# A minibinder on a peptidase S26 surface

The binder covered a surface of a peptidase S26 domain-containing protein made up of short strands, the loops around them and the end of a helix. Aromatic and aliphatic side chains lay there alongside exposed backbone and charged groups.

Target sequence: MALALTLIAGSLIALSVHQKVPAVVYNPSASAPLGYYRTLPATPLKWGDWVLVEAPDFARRLADSRGYLPANVPMIKAVAALAGDRICADGNRITINGTVAAVRLRIDHRGRPLPWWTGCRTLTNGEIFVLNRAAPSSFDGRYFGPMSRQSVLARLVHL

Starting binder, a helical minibinder of 85 residues: DEEEKETLETIQKLLDEARELLEKAEGNEPSDEEYKELAKIFYKIPQLLSKEMVKSDLKLSPEFENASAKLEKIYAEFSKFSPDV

Modelled complex:
């Protein structure tokens, strides 16, 4: 399950009125460390950073239609690979630089197919790959591949 | 203060609604619409908690900490019924 804690600026005023990104986000899901995170500028990033990300459009639409997460809600994920790293998807296994980083499922709990990519690529500048490695059910890069660094809304530090 | 009390009451009402929806689901699998309703609640409560965390200068009162603990328990139960991705 890949429910992400994300805040929408607006009439609820959960956050700073002058930021596009909320000052604090709360995660109730064990897929990432529970509790509150301070948001920080999205650069620089390093391996293992927690990030608030806007998933690719097809993944957001899929998650919304299936009731995983509303389409406008960003996800909390960890940076698993950056420029120069080689990621591969072979069968159920996701590797980073030759080391198994995650395992993925063909279908969700209701038997519906999950997105599937195969092959290898070396990430370029401006690309990022995210995985919540400790969460076997995470809806993350194991299903939707690498994404643009511009999709990172904030770096997160656990409070 | 008055705003703080209203926010806490709203969170507690939403927690009760989420609990009630999940208890119904234990007898039947929730519909897609019921899953979407739960997802909205699980998005809204964190929004309110984050707002209070900012207002309190990162020092939430015990009542809000109790509310977050309840949310985490209910969410863990939701995860058992929710489709994995």
């Amino acid at each position: 399950m890949a429910l992400a804690l994300t805040l929408i600026a607006g009439s609820l005023i959960a956050l700073s009125v002058h930021q596009k990104v909320p000052a604090v986000v709360y995660n109730p899901s064990a897929s990432a460390p529970l509790g509150y995170y301070r948001t920080l500028p999205a650069t620089p990033l390093k391996w293992g950073d927690w990030v608030l990300v806007e998933a690719p459009d097809f993944a957001r639409r899929l998650a919304d239609s299936r009731g995983y997460l509303p389409a406008n809600v960003p996800m909390i994920k960890a940076v698993a690979a950056l420029a120069g790293d080689r990621i591969c998807a072979d069968g159920n296994r996701i590797t980073i630089n030759g080391t198994v980083a995650a395992v993925r499922l063909r279908i969700d709990h209701r038997g519906r197919p999950l997105p599937w990519w195969t092959g290898c690529r070396t990430l370029t500048n401006g690309e990022i790959f995210v995985l919540n490695r400790a969460a076997p059910s995470s809806f993350d890069g194991r299903y939707f591949g690498p994404m643009s660094r511009q999709s990172v809304l904030a770096r997160l530090v656990h409070l | 203060d008055e705003e703080e009390k209203e926010t806490l009451e709203t969170i507690q009402k939403l927690l009760d609604e989420a609990r009630e929806l999940l208890e119904k689901a234990e007898g039947n699998e929730p519909s897609d619409e019921e899953y979407k309703e739960l997802a909205k609640i699980f998005y809204k409560i964190p929004q309110l908690l984050s707002k209070e965390m900012v207002k309190s200068d990162l020092k939430l009162s015990p009542e809000f900490e109790n509310a977050s603990a309840k949310l985490e328990k209910i969410y863990a139960e939701f995860s058992k019924f929710s489709p994995d991705v």

All structures and binding changes here were computed, and none was checked by measurement. Mutations always refer to the binder, and each design was built on the running best and compared with it.

## Design 1: p.Lys36Arg + p.Gln47His

The binder carrying p.Lys36Arg + p.Gln47His roughly matched the starting design in predicted binding. Both mutations lay in helix 2. Arg36, like the lysine, only grazed target Asp64, Ser65 and Gly67, while His47 brushed target Ile13 where glutamine had made no lasting contact. Neither engaged firmly, and both were dropped.

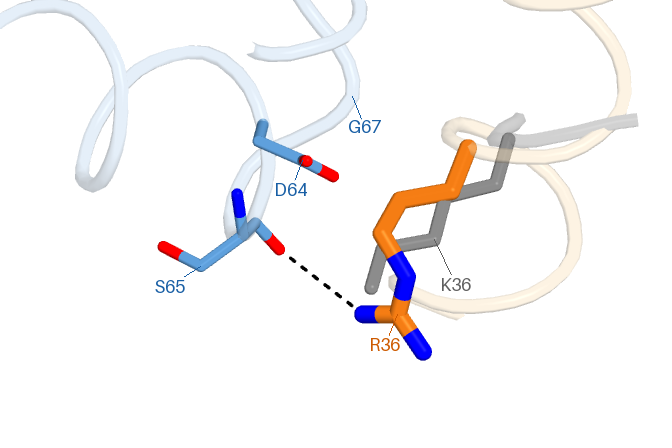
Mutation p.Lys36Arg, with the old side chain gray, the new one orange, and target Asp64, Ser65 and Gly67 blue. Throughout, dashed lines are the polar contacts of just the one model drawn; the text follows the consensus of the predictions, so the two can differ.

## Design 2: p.Tyr43Trp + p.Asp84Ala

With p.Tyr43Trp + p.Asp84Ala, predicted binding improved. In helix 2, Tyr43 had rested against target Val73, and the larger tryptophan also reached Pro28, Leu69 and Pro70. In the C-terminal tail, Asp84 had hydrogen-bonded to target Ser137, whereas Ala84 paired backbone to backbone with Ser137 and Phe139. Either broader nonpolar burial or a better-seated tail could have helped. Both mutations entered the running best.

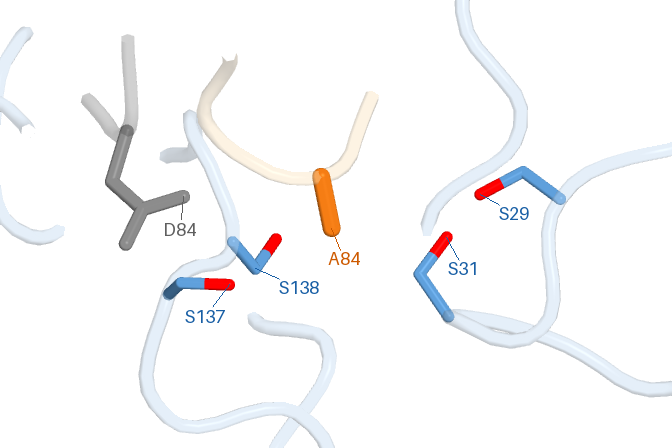
Mutation p.Asp84Ala, with the old binder overlaid on the new pose, near target Ser29, Ser31, Ser137 and Ser138.

## Design 3: p.Glu29Ala + p.Ser50Thr

Following p.Glu29Ala + p.Ser50Thr, the complex showed impaired binding in the model. The loop residue Glu29 gave up its salt bridge to target Arg110. In helix 2, Ser50 had hydrogen-bonded to the backbone of target Tyr26; threonine lost that bond and pressed against Val24, Val25, Tyr26 and Tyr36. Either polar loss might have been responsible, and the pair was discarded.

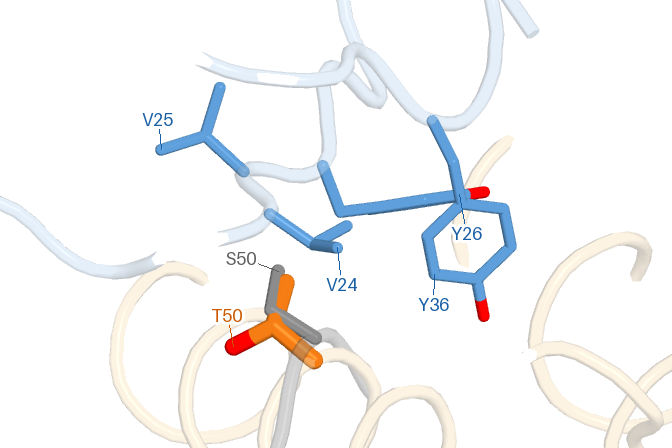
Mutation p.Ser50Thr beside target Val24, Val25, Tyr26 and Tyr36.

## Design 4: p.Leu58Phe + p.Ser68Val

Predicted binding with p.Leu58Phe + p.Ser68Val worsened sharply. Phe58, in a loop, settled against target Val24 and Leu159, which leucine had only skimmed. In helix 3, Val68 still touched target Tyr26 but lacked the serine's backbone hydrogen bond to it. A branched valine may have sat poorly in that helix, though the bulkier Phe58 could also have been at fault. Neither was kept.

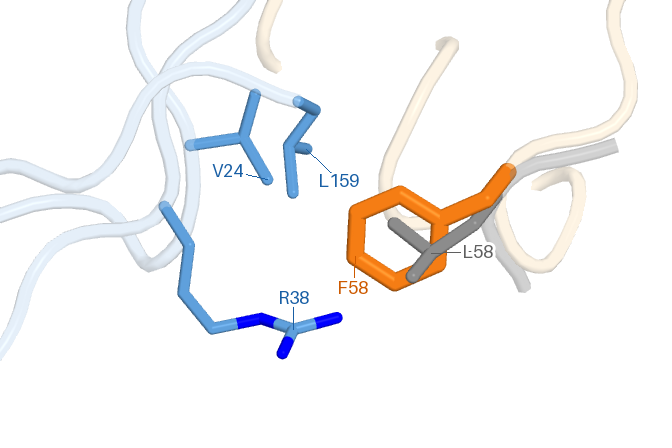
Mutation p.Leu58Phe near target Val24, Arg38 and Leu159.

## Design 5: p.Glu72Arg + p.Ser82Ile

The p.Glu72Arg + p.Ser82Ile variant was predicted to bind better. Arg72, in helix 3, preserved the glutamate's hydrogen bond to target Tyr26 and its contact with Leu34, but lay less closely against Tyr26. In the tail, Ile82 met target Tyr68 as serine had, perhaps giving the ring a better nonpolar partner. The contacts alone did not explain the gain. Both mutations were carried forward.

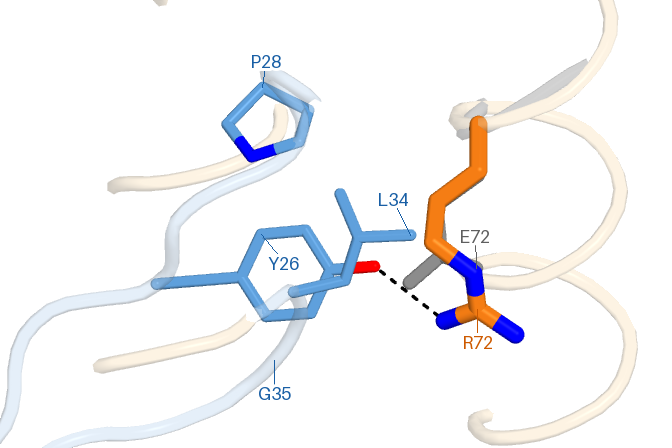
Mutation p.Glu72Arg with target Tyr26, Pro28, Leu34 and Gly35.

## Design 6: p.Arg72Met + p.Val85Trp

The binder carrying p.Arg72Met + p.Val85Trp fell far short of the running best in predicted binding. Met72 lay against target Tyr26 and Leu34 but lost the hydrogen bond to Tyr26. The terminal Val85 had nestled among target Tyr68, Leu69 and Phe139. Tryptophan traded Phe139 for Met75 and hydrogen-bonded to Ser31 and the Tyr68 backbone, while binder Ala84 lost its bond to target Lys77. The large ring may have displaced the tail. The pair was set aside.

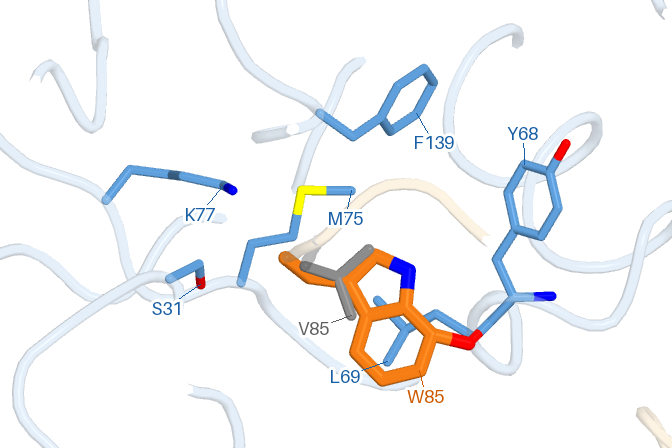
Mutation p.Val85Trp among target Ser31, Tyr68, Leu69, Met75, Lys77 and Phe139.

## Design 7: p.Asp32Gln + p.Phe81Tyr

With p.Asp32Gln + p.Phe81Tyr, modelled binding was essentially unaffected. In helix 2, Asp32 had formed salt bridges with target Arg110 and Arg112. Glutamine instead hydrogen-bonded to Arg112 and the Ser65 backbone and leaned on Arg66, so neutral bonds possibly stood in for charged ones. Tyr81, in helix 3, loosened the phenylalanine's contact with target His109. Neither was retained.

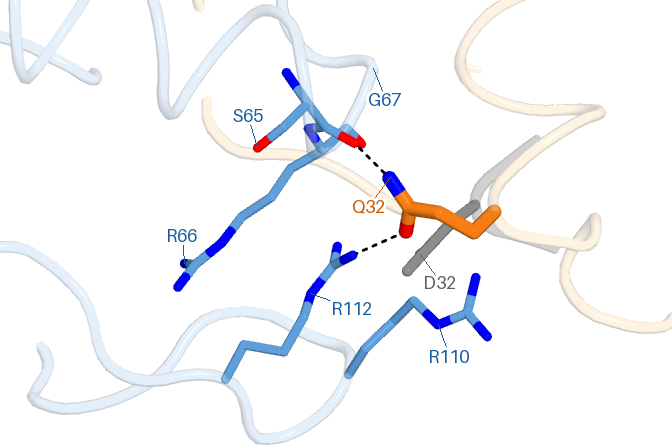
Mutation p.Asp32Gln near target Ser65, Arg66, Gly67, Arg110 and Arg112.

## Design 8: p.Glu29Tyr + p.Trp43Ala

Following p.Glu29Tyr + p.Trp43Ala, predicted binding was about unchanged. Tyr29 touched target Arg110 without the glutamate's salt bridge. Ala43 kept target Pro70 and Val73 but lost Pro28 and Leu69. Unless the mutations offset each other, neither the salt bridge nor the large ring was essential. That shifted suspicion toward Thr50 in design 3, and credit toward Ala84 in design 2. The running best stood.

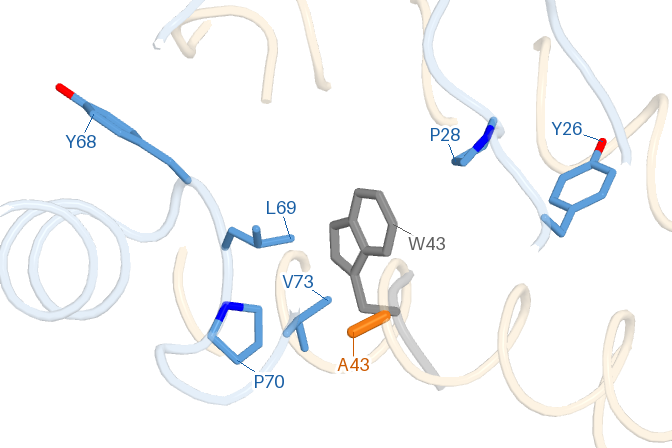
Mutation p.Trp43Ala facing target Tyr26, Pro28, Tyr68, Leu69, Pro70 and Val73.

## Design 9: p.Leu71Ile + p.Tyr75Val

Binding with p.Leu71Ile + p.Tyr75Val was predicted to worsen greatly. Both helix 3 positions kept their target partners, Tyr26 and Pro28 for residue 71, and Pro28 and Ser29 for residue 75, so those contacts offered little explanation. Isoleucine and valine branch next to the backbone and favor helices less than leucine does, which may have disturbed the fit. Both were dropped.

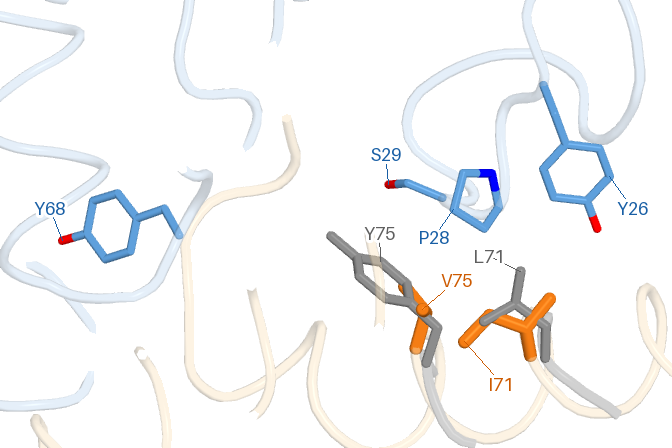
Mutations p.Leu71Ile + p.Tyr75Val beside target Tyr26, Pro28, Ser29 and Tyr68.

## Design 10: p.Leu49Met + p.Val85Gln

In computed binding, the p.Leu49Met + p.Val85Gln variant was severely impaired. Met49, in helix 2, kept the leucine's contacts with target Tyr26 and Tyr36. Gln85 stayed against target Tyr68 and Leu69, lost Phe139 and gained a backbone hydrogen bond to Ser31. Together with design 6, this suggested a preference for a compact nonpolar terminus, though neither design isolated it. The pair was discarded.

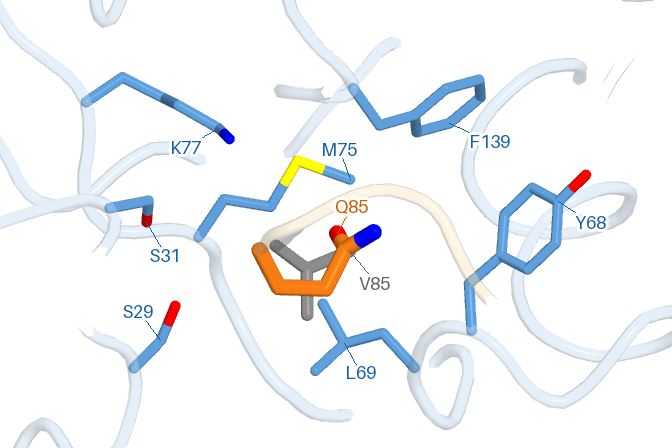
Mutation p.Val85Gln among target Ser29, Ser31, Tyr68, Leu69, Met75, Lys77 and Phe139.

## Design 11: p.Ala39Arg + p.Ser50His

The binder carrying p.Ala39Arg + p.Ser50His was predicted to bind far worse than the running best. It could not be placed reliably on the target, so its new contacts were unknown. In helix 2, Ala39 had sat against target Gly67 and Pro70, and Ser50 had hydrogen-bonded to the backbone of target Val24 and Tyr26. Such close approaches probably left little room for larger side chains. Neither was kept.

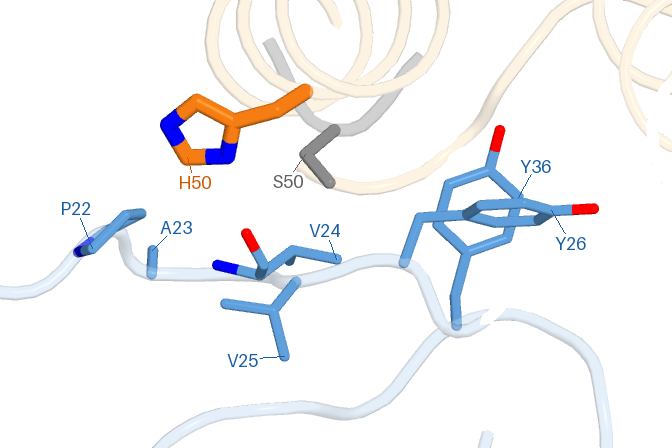
Mutation p.Ser50His with target Pro22, Ala23, Val24, Val25, Tyr26 and Tyr36.

## Design 12: p.Lys40Asn + p.Arg72Glu

With p.Lys40Asn + p.Arg72Glu, predicted binding hardly moved. Residue 40, in helix 2, only brushed target Pro70 before and after. The restored Glu72 hydrogen-bonded to target Tyr26, as arginine had. Either charge thus seemed acceptable, pointing to Ile82 as the likelier contributor in design 5. The running best kept Lys40 and Arg72.

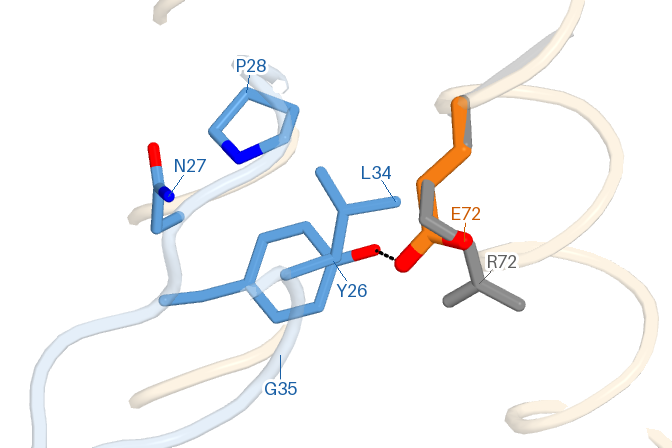
Mutation p.Arg72Glu near target Tyr26, Asn27, Pro28, Leu34 and Gly35.

## Design 13: p.Tyr35Lys + p.Lys36Arg

Following p.Tyr35Lys + p.Lys36Arg, the modelled complex showed improved binding. In helix 2, Lys35 rested on target Gly67, which tyrosine had only skimmed, despite approaching the like-charged Arg112. Arg36 kept the lysine's contact with target Ser65 and added a salt bridge to Asp64 and a hydrogen bond to its backbone. Arg36 had made neither bond in design 1, so any benefit probably depended on its surroundings. Both mutations joined the running best.

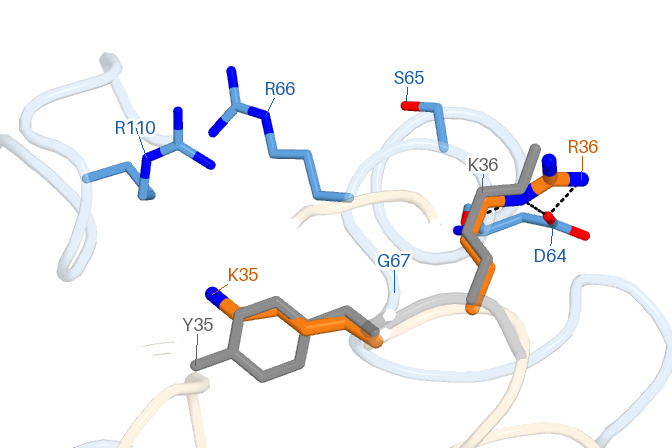
Mutations p.Tyr35Lys + p.Lys36Arg beside target Asp64, Ser65, Arg66, Gly67 and Arg110.

## Design 14: p.Pro30Lys + p.Pro83Phe

Predicted binding with p.Pro30Lys + p.Pro83Phe worsened. The loop residue 30 remained only loosely near target Arg110. In the tail, Phe83 extended the proline's contacts with target Tyr68 and Phe139 to Asp108, Leu114, Ser137 and Tyr143, but binder Lys80 and Ala84 lost backbone hydrogen bonds. The ring may have shifted the tail, or removing prolines may have loosened the loops. Both were dropped.

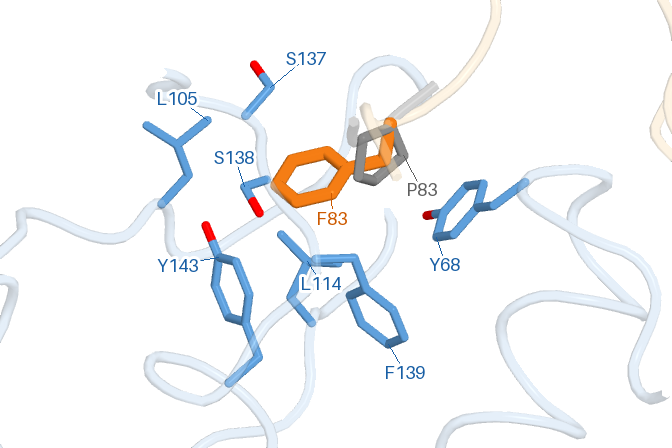
Mutation p.Pro83Phe among target Tyr68, Leu105, Leu114, Ser137, Ser138, Phe139 and Tyr143.

## Design 15: p.Pro83Ile + p.Ala84Thr

The p.Pro83Ile + p.Ala84Thr variant was largely unchanged in predicted binding. Ile83 added target Leu114 and Tyr143 to the proline's partners. Thr84 preserved the backbone pairing with target Ser137 and Phe139, while the bond to Lys77 passed to binder Val85. The tail apparently tolerated moderate growth without profiting from it, and neither mutation was retained.

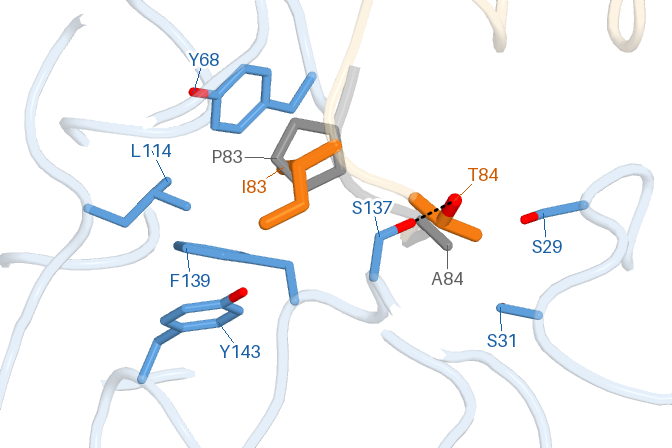
Mutations p.Pro83Ile + p.Ala84Thr with target Ser29, Ser31, Tyr68, Leu114, Ser137, Phe139 and Tyr143.

## Design 16: p.Pro30Lys + p.Ser50Tyr

The binder carrying p.Pro30Lys + p.Ser50Tyr trailed the running best badly in predicted binding. Lys30 gained a backbone hydrogen bond to target Arg110. Tyr50 lay against target Ala23 and Val24 but lost the serine's bonds to the Val24 and Tyr26 backbone. As with threonine and histidine, a larger residue seemed to suit this site poorly, although Lys30 may have contributed. The pair was discarded.

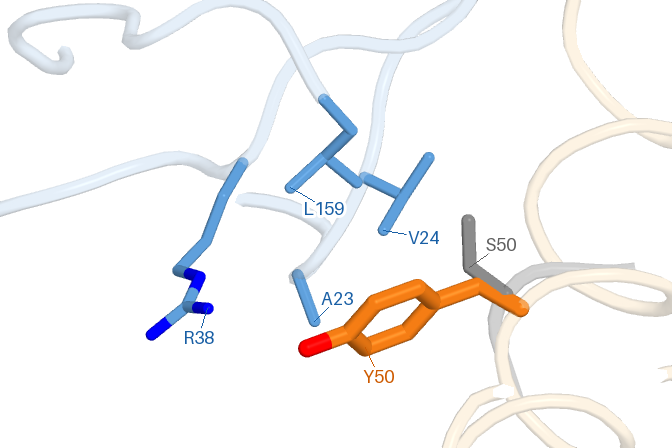
Mutation p.Ser50Tyr, with the old binder overlaid on the new pose, near target Ala23, Val24, Arg38 and Leu159.

## Design 17: p.Ala39Leu + p.Leu60Val

With p.Ala39Leu + p.Leu60Val, predicted binding suffered. Leu39 spread from the alanine's contact with target Pro70 onto Gly67, Tyr68 and Leu69, while binder Arg36 drew back from target Asp64. The shorter Val60, in a loop, lost the leucine's hold on target Tyr36. Crowding at one site or a gap at the other could have explained the result. Neither was kept.

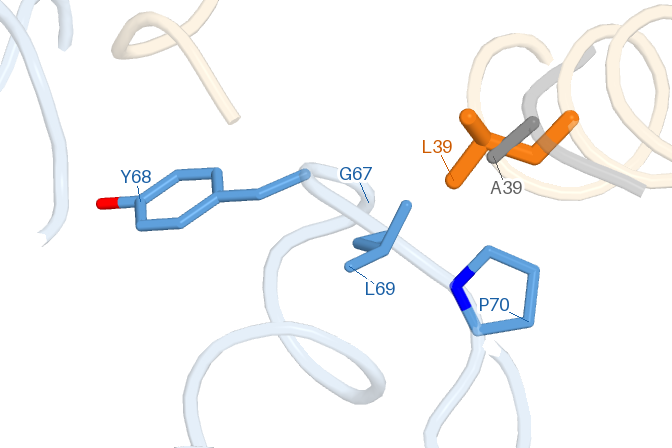
Mutation p.Ala39Leu against target Gly67, Tyr68, Leu69 and Pro70.

## What the predictions favored on this target

The overall best was design 13, carrying p.Tyr35Lys + p.Lys36Arg + p.Tyr43Trp + p.Glu72Arg + p.Ser82Ile + p.Asp84Ala. It had a confidently modelled interface and was predicted to bind far better than the start.

Final binder: DEEEKETLETIQKLLDEARELLEKAEGNEPSDEEKRELAKIFWKIPQLLSKEMVKSDLKLSPEFENASAKLRKIYAEFSKFIPAV

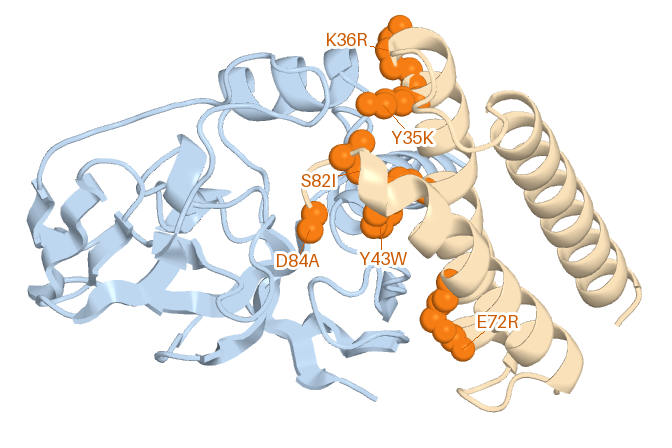
The final complex, with the target pale blue, the binder pale orange and side chains differing from the start as orange spheres.

Because mutations came in pairs, preferences at single positions remained inferences. Around target Val24, Tyr26, Pro28 and Tyr36, the predictions favored a close-fitting, largely nonpolar face that included binder Pro46, Leu49, Met53, Val54, Leu60 and Leu71, with Tyr75 beside target Ser29. Within it, they favored small serines at binder positions 50 and 68 and a hydrogen-bonding residue of either charge at 72.

In the binder's tail, they favored nonpolar Ile82, Pro83 and Val85 against target Tyr68, with a small residue at 84 pairing with the backbone of target Ser137 and Phe139. Binder Arg36 suited target Asp64 when Lys35 accompanied it, whereas binder positions 29, 32 and 43 appeared more forgiving.

The changes to avoid, by these predictions, were enlarging binder Ala39, Ser50 or Val85, shortening Leu60, replacing Pro30 with lysine, and putting β-branched residues on the contact face of helix 3. Extra contacts were no guarantee of better predicted binding, especially when they came at the expense of backbone hydrogen bonds.